A minibinder against ribosomal protein bL20

The target was large ribosomal subunit protein bL20 from Campylobacter curvus.

Target sequence: MARVKTGVVRRRRHKKVLKLARGFFSARHKHFRKAKEQLERSLVYAYRDRRQKKRDFRRLWIVRINAACRLNDLSYSRFMNGLKKANIELDRKILADLAMNDAKAFAALAKQAKDALK

Starting binder sequence: SDMNKELIRYLRRYIRYLREEIRLGREIVEEARREGRAEEYYEILKNGYREMKRSHRRSIRQLERLIRMLERQEREAAQ

Here is the predicted structure of the unmutated complex.
Amino acid sequence: MARVKTGVVRRRRHKKVLKLARGFFSARHKHFRKAKEQLERSLVYAYRDRRQKKRDFRRLWIVRINAACRLNDLSYSRFMNGLKKANIELDRKILADLAMNDAKAFAALAKQAKDALK
Amino acid sequence: SDMNKELIRYLRRYIRYLREEIRLGREIVEEARREGRAEEYYEILKNGYREMKRSHRRSIRQLERLIRMLERQEREAAQ
């Protein structure tokens, strides 16, 4: 049976620790073969160091969410409390991805939080 | 509303991305088994895949719940 072998070494020249924190949507979606190789590496690296990397990524995600909250006249704490009151449960990784990649969609979520705080 | 439609569109794209990663992760593990990769490497991949799949499925459920809530809001506003 045919087996696809693809090695794209060029993307490694810009390799950064933060690739796992970035949303897949903008970078990996454009190049399936790169996405597969990147995913395999992430599966290999994931378990031994996941606790330390999870804490580091969580802080970064919160910084990104907070910046987007400020653009929508909310503190991070009020945004998260508003989402809780609206019964919206989303991981901080998803919230950070939204904050970075679609300001209009984030504003819609911020409105949901604001409406719930009233 | 246009704001809710924009958010729903984003959430659906994110769900597609998560499902694609599950599919690709499965292919990676199956390919490693077919190629006869070292047992230790295969086990690392399989464990990483299982953890990712569980996390992605949880995220998909959260995203789907939010989409349903937003769709209800749009239906109620239309009445």

All structures and effects on binding described here were predicted by computer, and none was measured.

The first trial made I44->M in the binder's second helix, where isoleucine rested against the target's V44. Predicted affinity hardly changed, and the starting design remained the parent sequence, the best so far and the basis for the next mutation. Methionine also lay against target V44, suggesting that either nonpolar side chain could supply this contact.

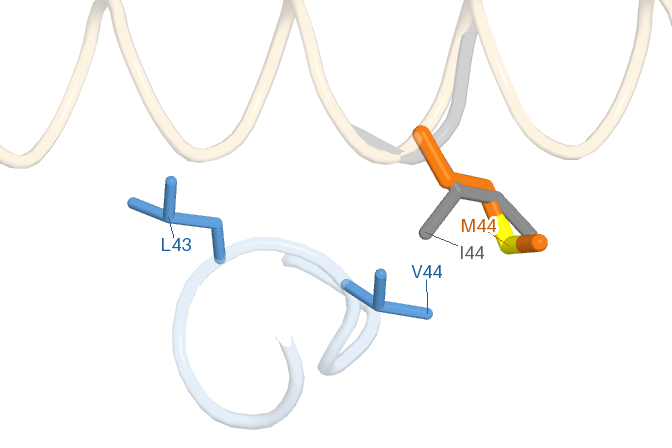
I44->M, with the old side chain in gray, the new one in orange and target residues L43 and V44 in blue. These views use one predicted model apiece and draw its polar contacts as dashes; some don't hold up in repeat predictions, and the text doesn't count them.

Y14->R, in the first helix, replaced a tyrosine that touched the target's I94 and D97. The mutation was expected to reduce affinity and was dropped. Arginine formed a salt bridge with target D97, but lost I94 and brought its positive charge close to the target's K93. The ion pair probably could not repay both the repulsion and the lost nonpolar contact.

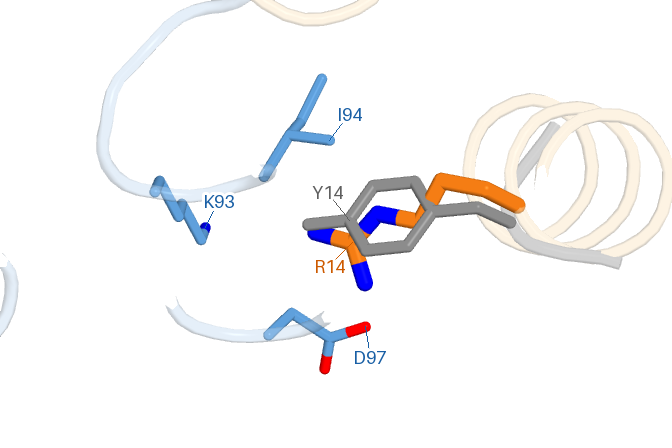
Y14->R beside target residues K93, I94 and D97.

Y10->D removed a first-helix tyrosine that lay against target D97, L98, D102 and A105, with hydrogen bonds to the D97 side chain and the backbone of D97 and L98. The variant was a poorer predicted binder and was set aside. Aspartate kept none of these interactions and sat near the like-charged target D102. Both the missing ring and the repulsion were plausible causes.

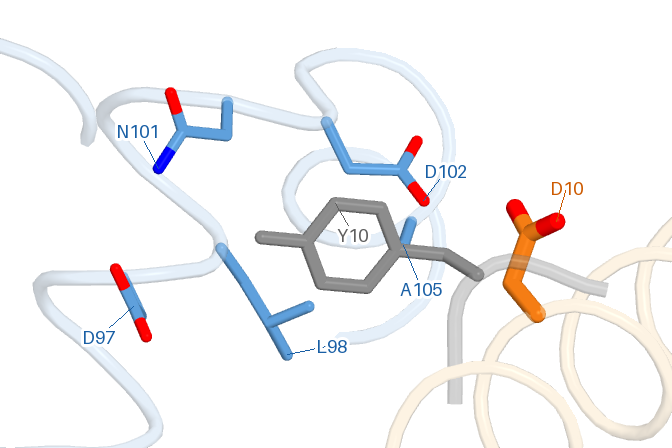
Y10->D among target residues D97, L98, N101, D102 and A105.

K46->R changed a second-helix lysine that had no consistent contact with the target. It was expected neither to help nor to hurt, so the parent sequence stood. Arginine found no steady partner either, as might be anticipated when one positive side chain replaces another outside the contact surface.

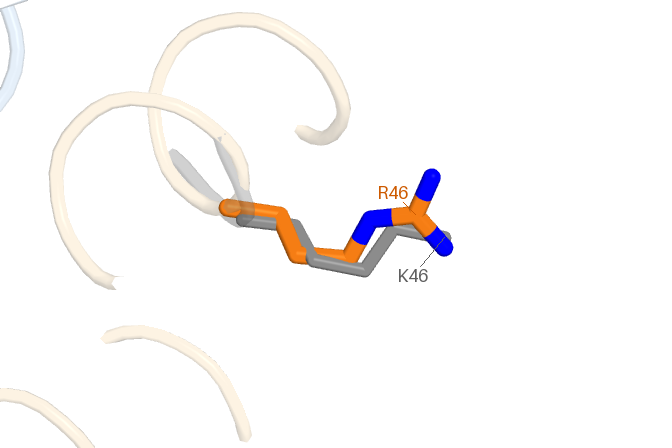
K46->R, with no target residue near enough to be drawn.

The next trial, I44->Y, put an aromatic ring in place of the isoleucine touching target V44. Expected affinity stayed about level, and isoleucine was retained. Tyrosine reached the target's Y47 as well as V44, while contacts along the binder's first helix were both gained and lost. The larger side chain seemed to redistribute the interface without improving it.

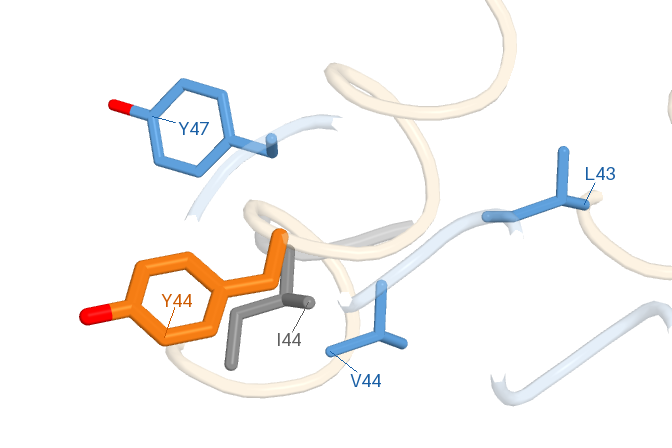
I44->Y next to target residues L43, V44 and Y47.

R13->I took away a first-helix arginine that leaned on target F25 and formed a salt bridge with target D102. This was expected to hurt binding and was not kept. Isoleucine instead met the target's V17, L20, A21 and F24, and the binder's Y10 lost its packing and side-chain hydrogen bond with target D97. The new nonpolar contacts apparently did not make up for the disturbed ones.

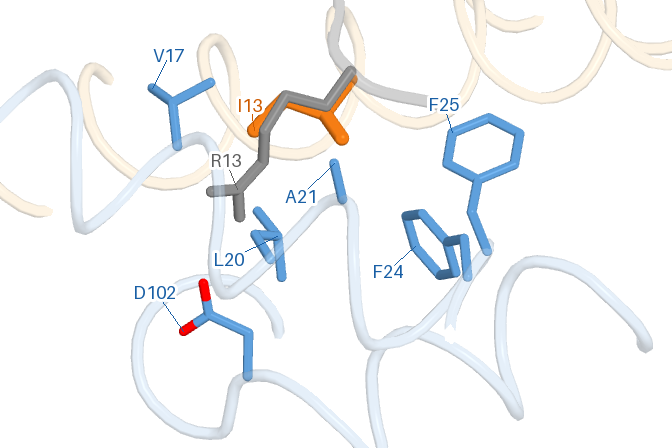
R13->I with target residues V17, L20, A21, F24, F25 and D102.

G48->N added a side chain in the second helix, where glycine only grazed target L43. The mutation was expected to enhance affinity and became part of the parent sequence. Asparagine fitted against target L43 and made hydrogen bonds to its backbone and to target R50. An amide can both donate and accept hydrogen bonds, which probably suited a site offering a backbone carbonyl near an arginine.

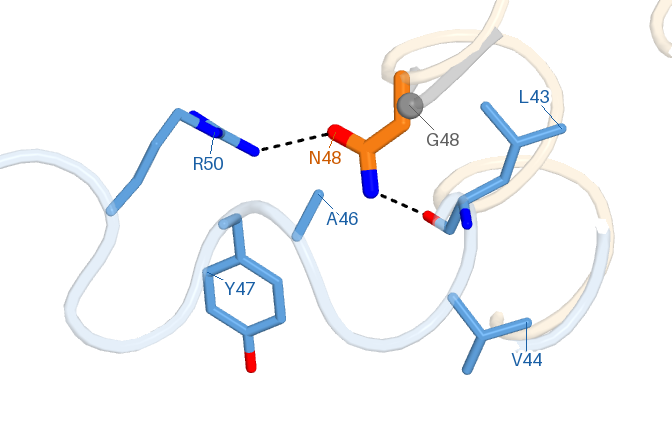
G48->N facing target residues L43, V44, A46, Y47 and R50.

L63->F enlarged a second-helix leucine nestled against the target's L90 and I94. A poorer predicted binder resulted, and leucine stayed. Phenylalanine touched the same partners, but hydrogen bonds from binder S59 to target D91 and from binder Y10 to the target's L98 backbone disappeared. The bulkier, more rigid ring may have pushed neighboring groups out of position.

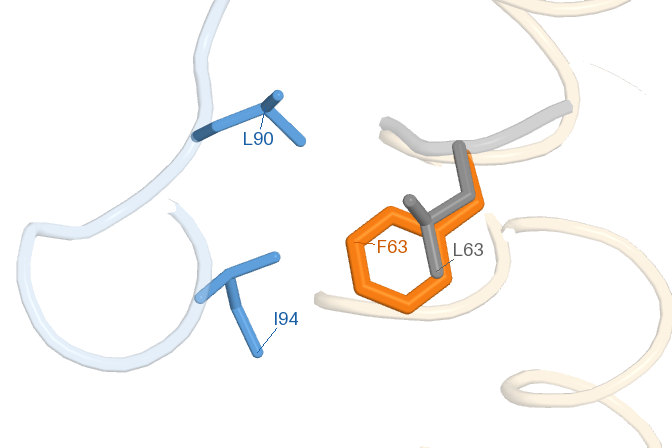
L63->F against target residues L90 and I94.

E27->F replaced a first-helix glutamate that only brushed target K36. No clear change in affinity was predicted, and the mutation was not adopted. Phenylalanine contacted the target's K16, V17, L20 and K36, and nearby binder residues gained partners too. The contacts did not explain why this brought no benefit.

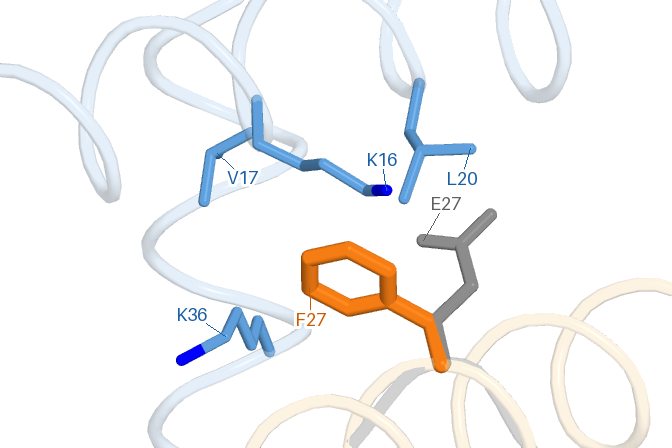
E27->F near target residues K16, V17, L20 and K36, with the old binder superimposed on the new pose.

E51->Y and M52->R were tried together in the second helix. In the parent sequence, E51 had no steady partner and M52 touched target L43. The pair was expected to leave affinity much as it was, and neither was carried forward. Tyrosine lay against target R50, while arginine kept the L43 contact, hydrogen-bonded to target S42 and approached the like-charged target R22. Gains and costs may have cancelled, but the two effects could not be separated.

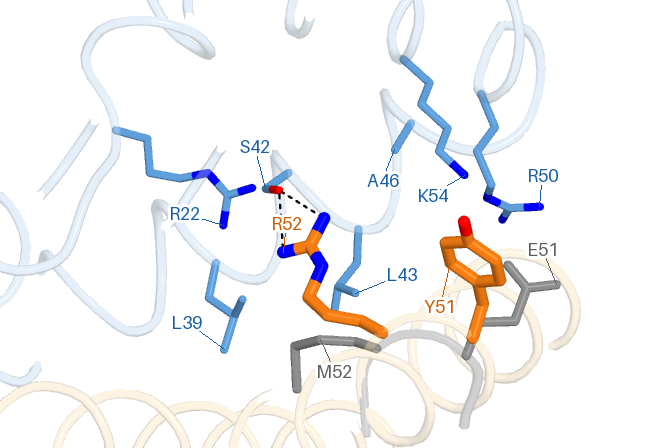
E51->Y and M52->R with target residues including R22, S42, L43 and R50.

Another trial combined Y10->P and E21->Q in the first helix. The tyrosine had touched target L98 and hydrogen-bonded to its backbone and to target D97, whereas the glutamate only skimmed target L39. Together the mutations were expected to reduce affinity, and both were discarded. Proline touched the target's D102 and A105 but not L98, and glutamine met target L20. Proline lacks an aromatic ring and a backbone hydrogen-bond donor, so it may have impaired both packing and helix, although its share of the effect was not isolated.

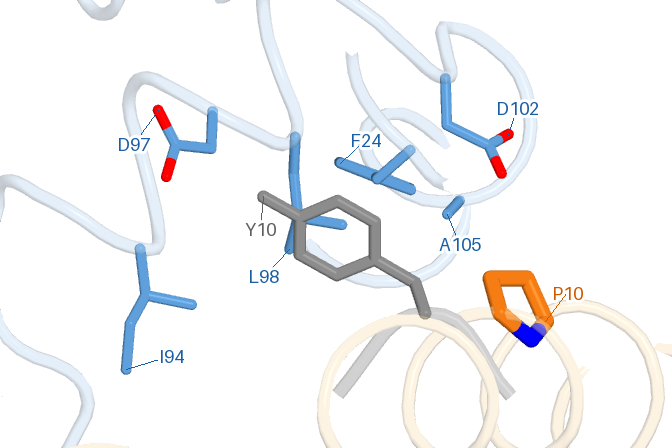
Y10->P among target residues F24, I94, D97, L98, D102 and A105.

N48->E exchanged the asparagine that touched target L43 and hydrogen-bonded to its backbone and to target R50. The variant was a far poorer predicted binder, so asparagine remained. Glutamate contacted target L43 and Y47 and formed a salt bridge with R50, but the backbone hydrogen bond was gone. A charged carboxylate cannot donate to a carbonyl and is costly to remove from water, which probably outweighed the ion pair.

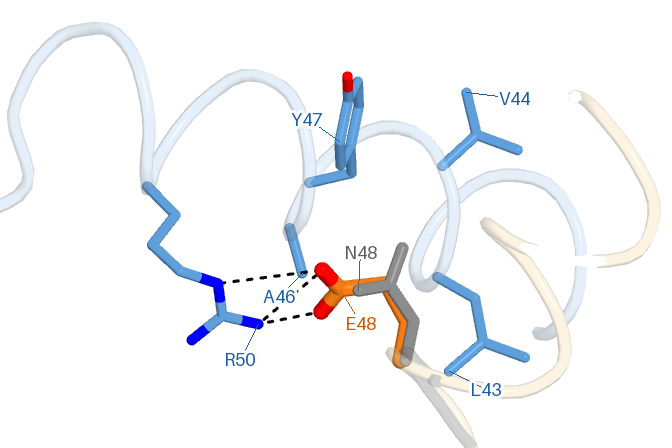
N48->E beside target residues L43, V44, A46, Y47 and R50.

E27->L returned to the binder glutamate at the fringe of target K36. Modelled affinity was essentially unaltered, and the parent sequence was kept. Leucine made only glancing contact with target F32. With glutamate, phenylalanine and leucine faring alike, this position appeared to contribute little.

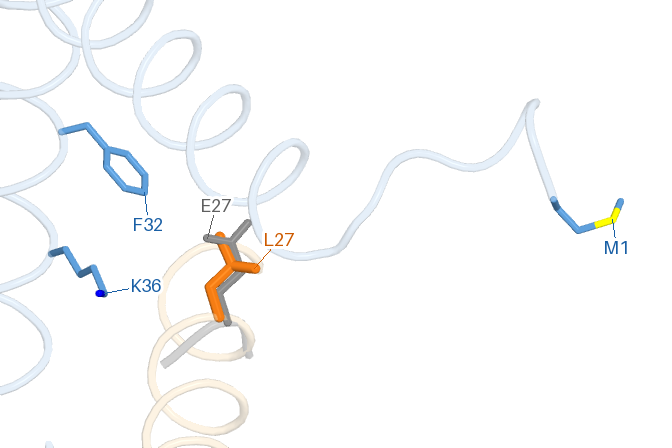
E27->L with target residues M1, F32 and K36.

E31->S and I44->M were then combined, changing a first-helix glutamate that formed a salt bridge with target K36 and the isoleucine on target V44. The pair was expected to help slightly, and both entered the parent sequence. Serine had no lasting target contact, and methionine still touched V44, so the contacts offered no explanation. I44->M alone had been neutral, but in an earlier parent sequence, leaving it uncertain whether serine or the combination was responsible.

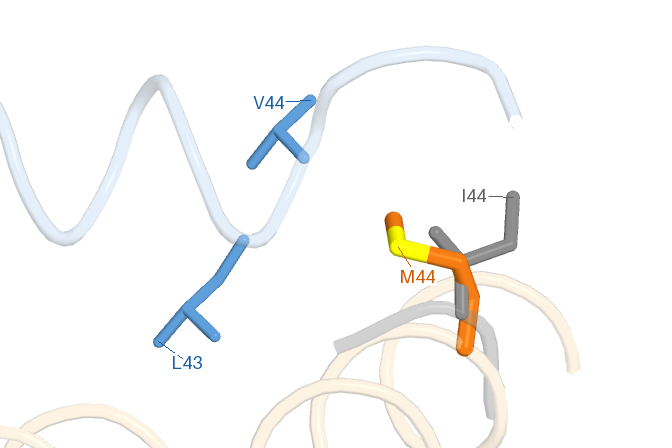
I44->M alongside target residues L43 and V44.

Y10->F removed just the hydroxyl from the tyrosine, which hydrogen-bonded to target D97 and L98 and lay against them, D102 and A105. This mutation was expected to enhance affinity and was carried forward. Phenylalanine stayed against target L98 and D102, while the binder's Y14 gained hydrogen bonds to target K93 and D97. Alongside the aspartate and proline variants, this suggested that the ring was what mattered at position 10. Losing the hydroxyl may have freed target D97 to pair with binder Y14.

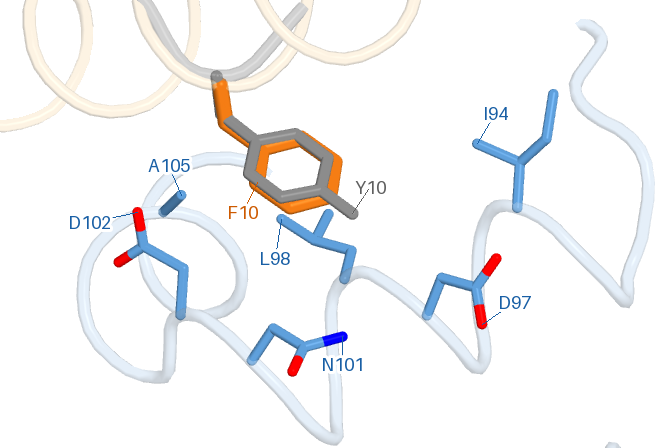
Y10->F surrounded by target residues I94, D97, L98, N101, D102 and A105.

N48->G restored the original glycine in place of an asparagine that touched target L43 and Y47 and hydrogen-bonded to R50 and the L43 backbone. The reversal was expected to hurt, though with some doubt, and was not retained. Glycine scarcely reached the target's L43 and R50. This fitted the inference that the amide's hydrogen bonds were useful here.

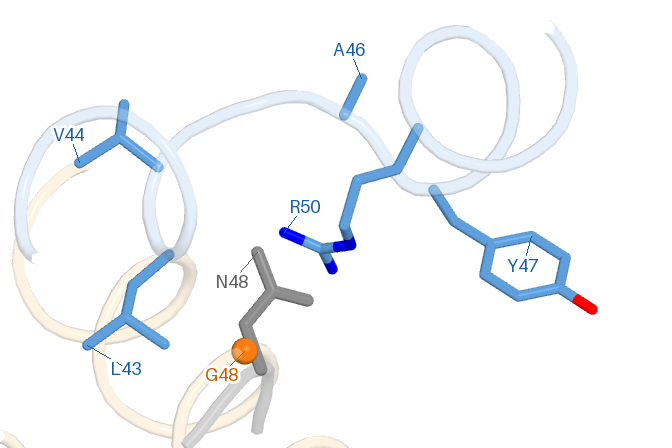
N48->G opposite target residues L43, V44, A46, Y47 and R50.

I28->H altered a first-helix isoleucine in contact with the target's K36, L39 and E40. The result was a slightly better predicted binder, which became the parent sequence. Histidine kept only the E40 contact, while the binder's F10, R13 and Y14 all gained contact with target F25. A polar ring may have suited the charged surroundings, or a small shift of the helix may have improved packing farther along it.

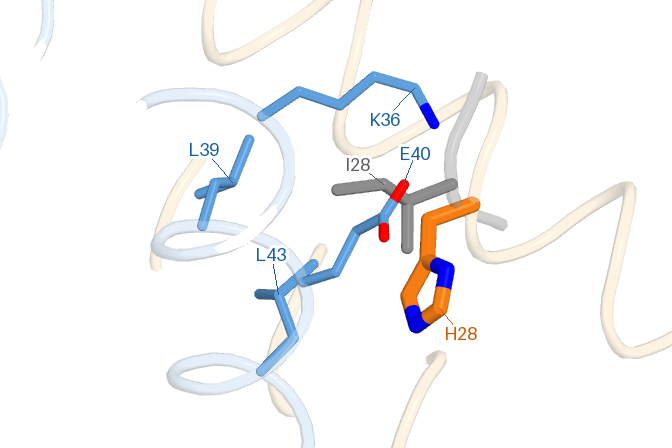
I28->H near target residues K36, L39, E40 and L43.

The best design overall carried Y10->F, I28->H, E31->S, I44->M and G48->N. It was a far better predicted binder than the starting design, and its interface was modelled with confidence.

Final binder sequence: SDMNKELIRFLRRYIRYLREEIRLGREHVESARREGRAEEYYEMLKNNYREMKRSHRRSIRQLERLIRMLERQEREAAQ

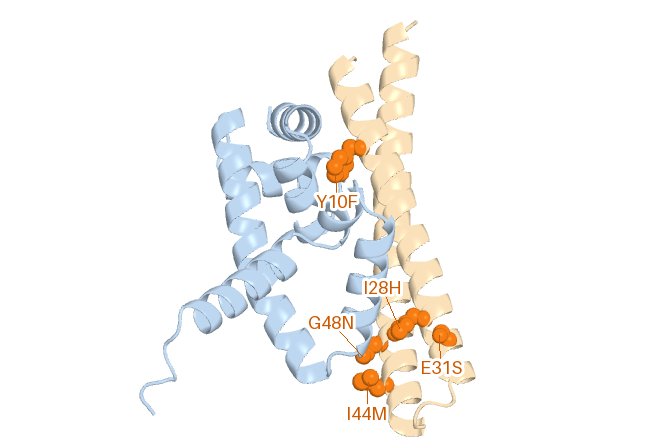
The whole final complex, with the target in pale blue, the binder in pale orange and the side chains that differ from the start as orange spheres.

Against this target, the predictions favored aromatic rings at binder positions 10 and 14: phenylalanine against target F25 and L98, and tyrosine against I94 with hydrogen bonds to K93 and D97. At position 48 they favored a small neutral amide able to bond with both the target's L43 backbone and R50. Arginine was preferred to isoleucine at 13, beside target F25, and leucine to phenylalanine at 63, against target L90 and I94. Histidine at 28 and the pairing of serine at 31 with methionine at 44 brought only slight predicted gains. The binder's M3, L7, L24, L66 and M69 supplied further nonpolar contacts but were never varied.

The predictions argued against acidic residues at binder positions 10 and 48, arginine at 14 near target K93, extra bulk at 63, and probably proline at 10 and glycine at 48. They were largely indifferent to the single mutations tried at 27, 44 and 46. Overall, they favored side chains matched to the local shape and hydrogen-bonding groups over those that merely added a salt bridge or more contact.